The binder covered a surface formed mainly by two helices and their neighbouring loops on an RRM domain of human heterogeneous nuclear ribonucleoprotein L-like. All structures and binding effects described here were computed, not measured, and may be mistaken.

Target sequence: NKVLLLSIQNPLYPITVDVLYTVCNPVGKVQRIVIFKRNGIQAMVEFESVLCAQKAKAALNGADIYAGCCTLKIEYARP

Starting antibody Fv: VH: EVQLVQSGAEVKKPGSSVKVSCKASGGTYISPGASWVRQAPGQGLEWMGGILLLIDIPNYAQKFQGRVTITADESTSTAYMELSSLRSEDTAVYYCARDRLGYGGLAIWGQGTLVTVSS VL: NFMLTQPHSVSESPGKTVTISCTRSSGSIGSNNVYWYQQRPGSAPTTVIYRNTNRPSGVPDRFSGSIDSSSNSASLTISGLKTEDEADYYCQSYGDSGVHMVFGGGTKLTVL

Numbering ran sequentially along each chain, with binder residues marked heavy or light. At the start, heavy L52, L54, I55 and I57 gathered around target Y13 and Y66, while heavy I30 and L101 lay against the helices. Heavy P32 met target I65 and Y66, and light Y94 covered target A67 and G68.

The first variant combined heavy I30L, P32I, I55Q and L101I, and came out behind the starting design in the prediction. All the replaced residues had made nonpolar contacts, including heavy I55 with target Y13 and Y66. The variant could not be placed reliably, and no single substitution could be blamed.

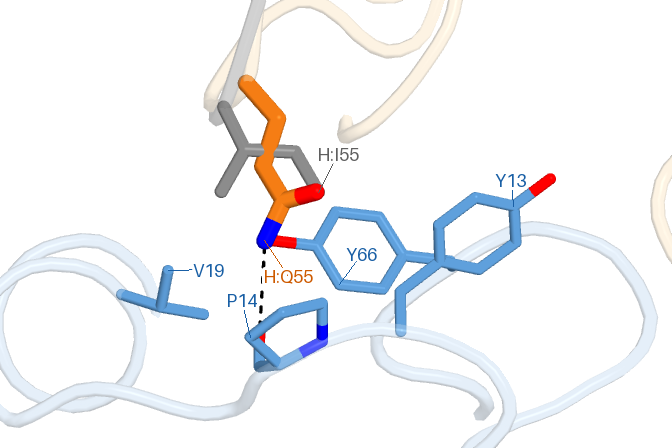
Heavy I55Q, with the old side chain gray, the new one orange, and target Y13, P14, V19 and Y66 blue. Only one of the repeated predictions is pictured each time, with dashes for its possible hydrogen bonds; the text goes by what most predictions agree on, which may be fewer bonds.

Heavy I55L and N59W with light G98Y and V99Y were predicted to impair binding. Heavy N59 had hydrogen-bonded to target Y13, and light V99 had rested against the same residue. The added rings may have crowded this area, but the modelled complex was too uncertain to tell.

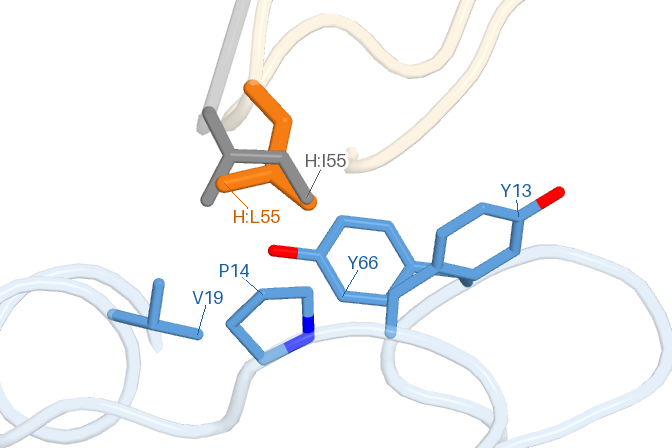
Heavy I55L beside target Y13, P14, V19 and Y66.

With light N33K, computed binding went up sharply, and this variant became the running best. Both asparagine and lysine only grazed target D64, so the contacts did not explain the gain. Attraction between the lysine and the acidic side chain was one possibility.

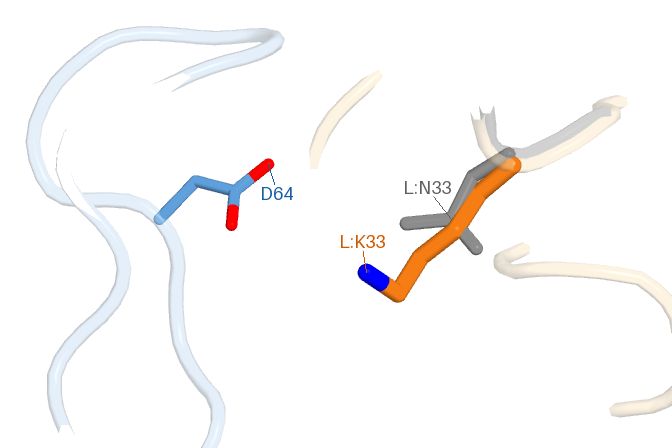
Light N33K near target D64.

Heavy D99E and A107D with light K33S and V34I were far inferior by the score. Heavy D99 had brushed target A67 and light K33 had brushed target D64, while the other positions had lacked stable contacts. No dependable pose emerged. The shift toward negative charge near target D64 may have hurt, though no substitution was isolated.

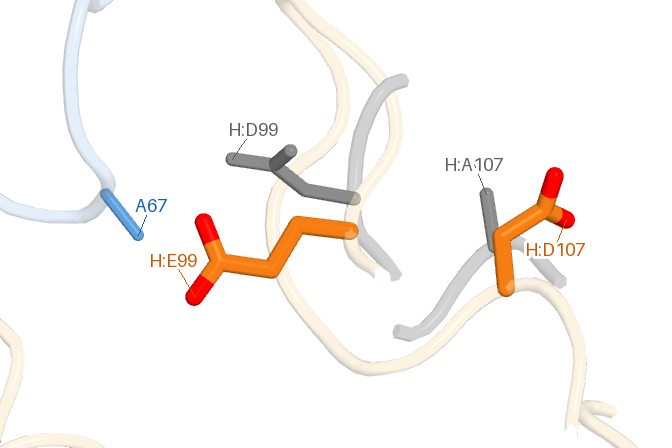
Heavy D99E and A107D with target A67.

A variant carrying heavy P32S, D99Y, Y103K and A107W was predicted to bind more tightly, and all four joined light K33 in the running best. Heavy S32 traded proline's packing for a hydrogen bond to the backbone of target I65. Heavy Y99 reached further than the aspartate, lying against target D64 and A67 and hydrogen-bonding to the backbone of the former. Heavy W107 gained contact with target A67, whereas heavy K103, like the tyrosine before it, held none. The credit belonged to the group.

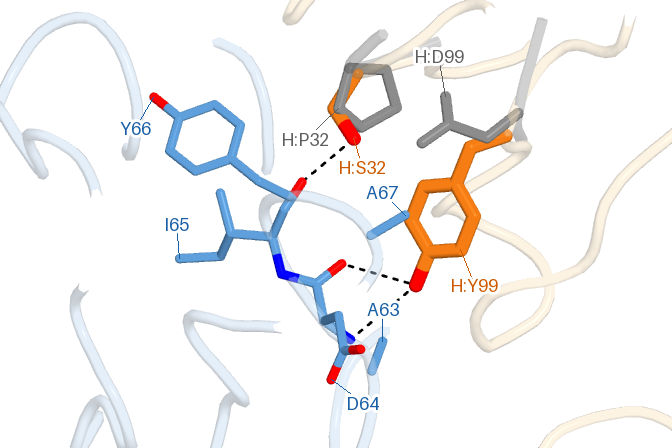
Heavy D99Y and P32S along target A63 through A67.

Light K33L came out behind the running best in the prediction. The lysine by now formed a salt bridge with target D64, and leucine made no lasting contact. Light R51 took over the bridge, but heavy Y99 and light V99 lost their hydrogen bonds to the target backbone, suggesting that lysine helped seat the binder on this loop.

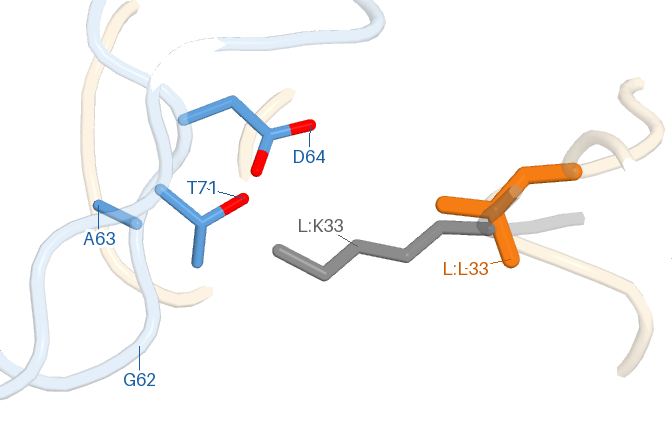
Light K33L with target G62, A63, D64 and T71.

Light V99I left computed binding about level and was not kept. Packing against target Y13 disappeared, but the backbone hydrogen bond with target A67 survived, as might be expected of a bond that used neither side chain.

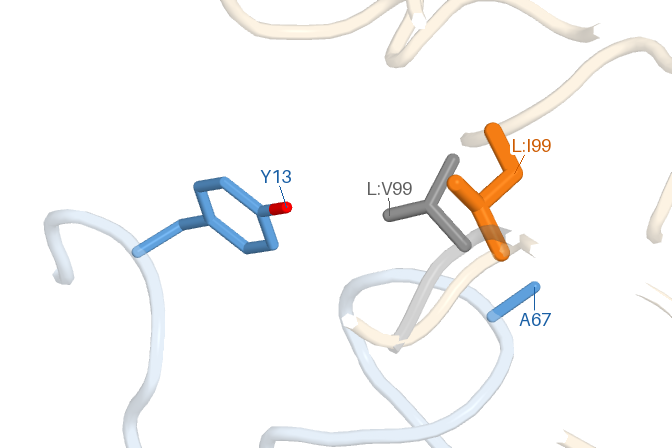
Light V99I with target Y13 and A67.

Heavy G105N was roughly equal by the score, so glycine stayed. Asparagine settled against target A63, which glycine had scarcely reached, while heavy I30 lost contact with target V23. The gain and loss may have cancelled.

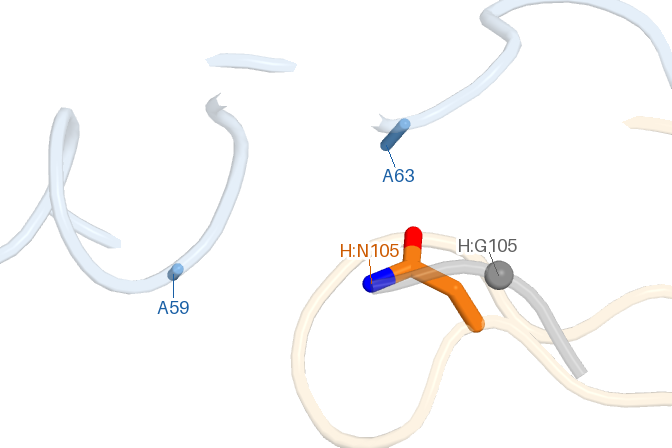
Heavy G105N beside target A59 and A63.

Heavy L101R was predicted to impair binding severely. Leucine had sat among target V23, L60 and I65, and the arginine variant had no trustworthy placement. This hydrophobic patch probably could not accommodate a long, charged side chain that is costly to strip of water.

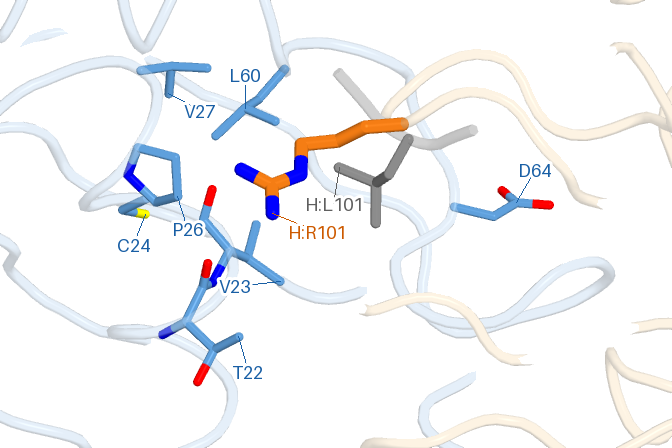
Heavy L101R laid onto the earlier design's pose, near target V23, P26, V27 and L60.

With heavy G105L, computed binding went down. Leucine made fuller contact with target A63 than glycine had, but heavy I30 parted from target V23 and heavy L101 from target I65. Its bulk may have disturbed more useful packing elsewhere.

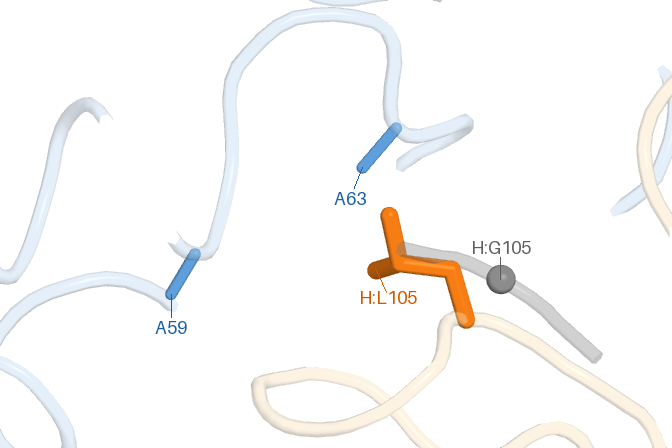
Heavy G105L beside target A59 and A63.

Heavy Y99N came out far behind in the prediction. Tyrosine's packing and its hydrogen bond to the backbone of target D64 gave way to a glancing contact with target A67. Heavy W107 also lost target A67, and new contacts elsewhere, including some with target P14, did not compensate. Asparagine was presumably too short to replace the ring and its hydroxyl.

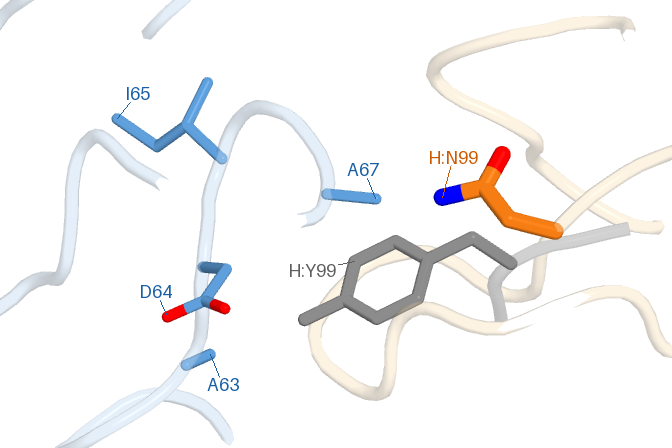
Heavy Y99N with target A63, D64, I65 and A67.

The variant with heavy S32P, restoring the starting residue, was predicted to bind much more weakly. Proline rested against target I65 and Y66 but could not donate serine's hydrogen bond to the backbone. Heavy I30 and W107 lost packing, and light K33 lost its salt bridge. This reversion isolated serine's value in the running best.

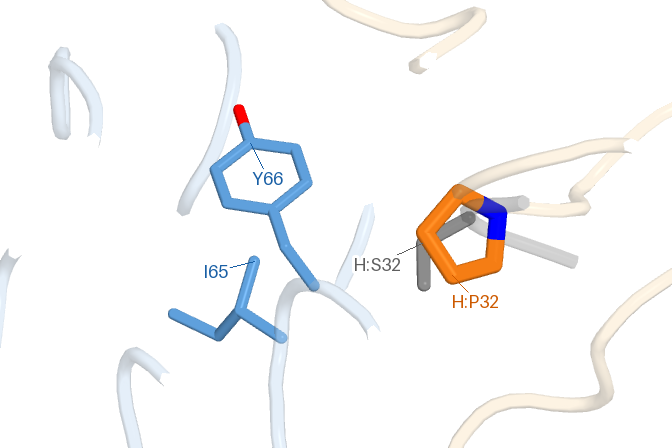
Heavy S32P beside target I65 and Y66.

Heavy L52I and I55T together with light R51K and Y94F sent computed binding steeply down. Heavy I52, light K51 and light F94 kept their predecessors' contacts. Heavy T55 only skimmed target Y66, where isoleucine had engaged both target Y13 and Y66. Reduced hydrophobic cover of those rings was a plausible cause, though this substitution was never tested alone.

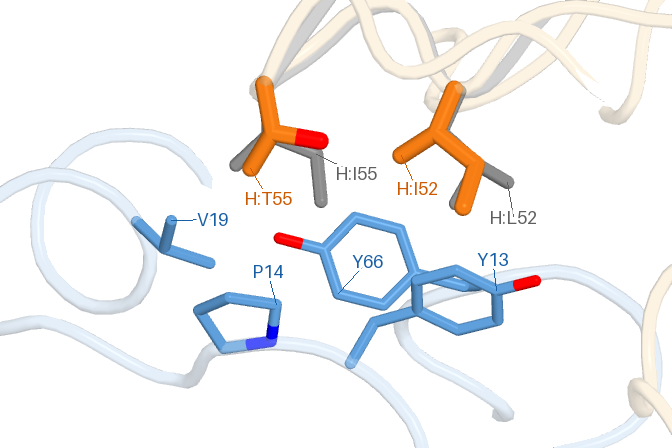
Heavy L52I and I55T with target Y13, P14, V19 and Y66.

Heavy L54H was markedly inferior by the score. Leucine had lain against target V19 and Y66, whereas histidine met target T22 instead, and heavy I30, I55 and W107 each lost packing. The more polar ring seemed a poor match for this nonpolar site.

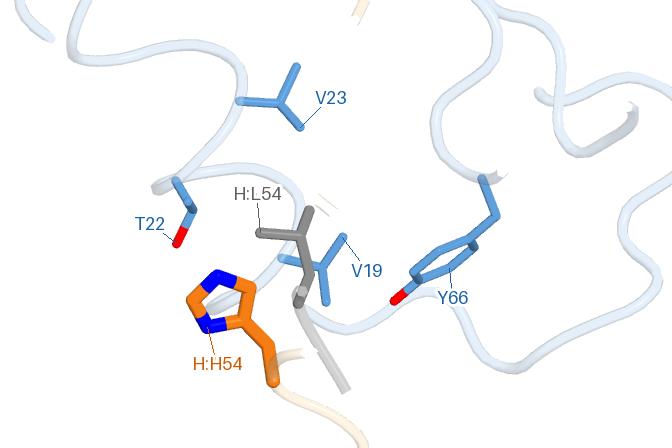
Heavy L54H among target V19, T22, V23 and Y66.

Heavy G105D was predicted to improve binding and entered the running best. Aspartate turned glycine's faint contact with target A63 into packing. Heavy L54 also reached target T22 and light K33 pressed against target D64, although light R51 lost its hydrogen bond to target G62. Asparagine had reached target A63 without benefit, so the charge may have mattered, perhaps by positioning light K33.

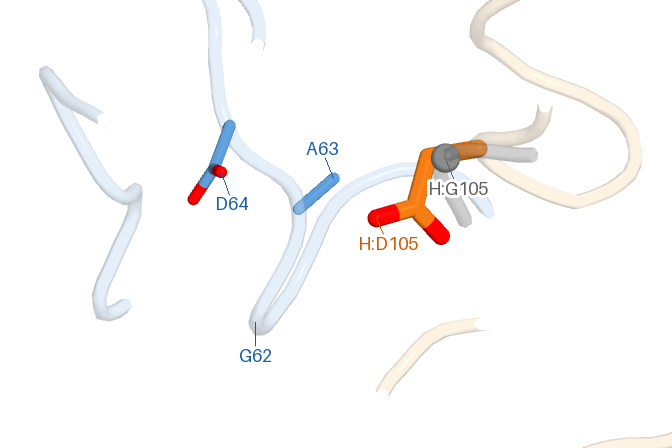
Heavy G105D with target G62, A63 and D64.

The heavy I30R variant was predicted to bind more weakly. Isoleucine had covered target V23 and P26, while arginine found no stable partner. Light R51 regained its hydrogen bond to target G62, which apparently did not offset the lost hydrophobic contact.

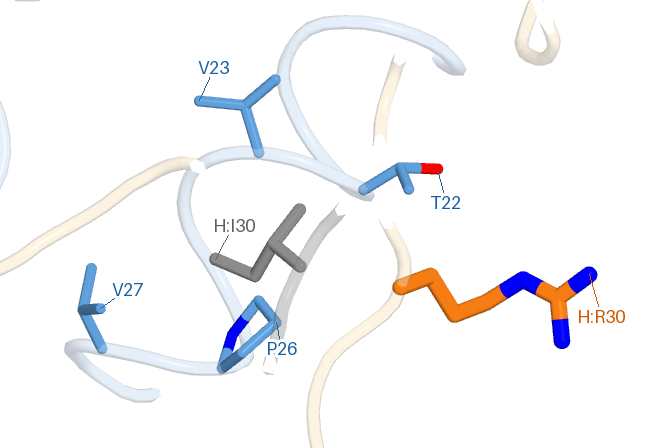
Heavy I30R near target T22, V23, P26 and V27.

Heavy D105F came out behind in the prediction. Phenylalanine kept the contact with target A63 and added target L60, but heavy L101 lost target I65, and light K33 and R51 lost packing against target D64 and G62, respectively. As with leucine, a large hydrophobic residue here seemed to gain contact at its neighbours' expense.

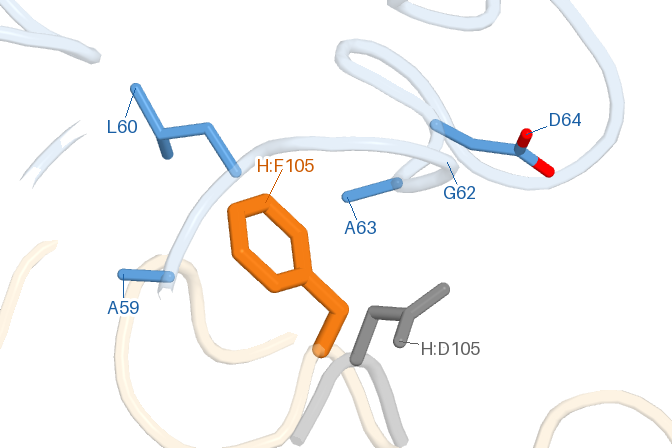
Heavy D105F with target L60, G62, A63 and D64.

The best design overall carried heavy P32S, D99Y, Y103K, G105D and A107W with light N33K. It came out far ahead of the start in the prediction, with a confidently modelled interface.

Final sequence: VH: EVQLVQSGAEVKKPGSSVKVSCKASGGTYISSGASWVRQAPGQGLEWMGGILLLIDIPNYAQKFQGRVTITADESTSTAYMELSSLRSEDTAVYYCARYRLGKGDLWIWGQGTLVTVSS VL: NFMLTQPHSVSESPGKTVTISCTRSSGSIGSNKVYWYQQRPGSAPTTVIYRNTNRPSGVPDRFSGSIDSSSNSASLTISGLKTEDEADYYCQSYGDSGVHMVFGGGTKLTVL

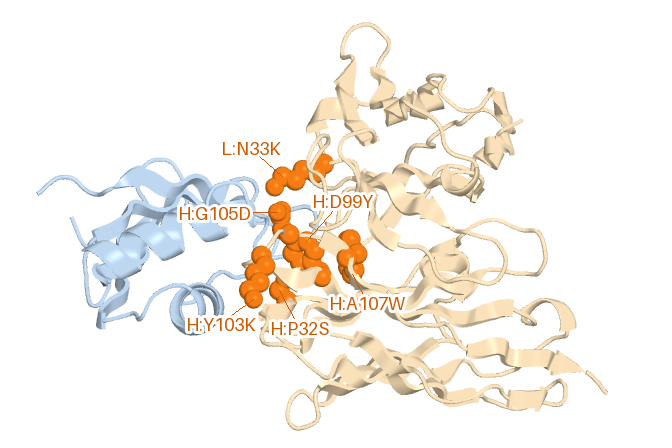
The whole final complex, with the target pale blue, the binder pale orange and side chains that differ from the start as orange spheres.

Taken together, the predictions favored a binder that paired polar contacts along the target loop from G62 to G68 with hydrophobic cover beside it. On the loop, they preferred a small hydrogen-bond donor at heavy 32, a tyrosine at heavy 99 that reached the target backbone, lysine at light 33 opposite target D64, and aspartate at heavy 105 against target A63. Heavy W107 and light Y94 supplied aromatic packing on target A67, though neither was tested alone.

Beside the loop, the predictions favored aliphatic side chains at heavy 30 and 101 around target V23, at heavy 54 against target V19 and Y66, and probably at heavy 55 against target Y13 and Y66. They disfavored charged or polar replacements at those sites, proline at heavy 32, a short side chain at heavy 99, loss of the positive charge at light 33, and hydrophobic bulk at heavy 105.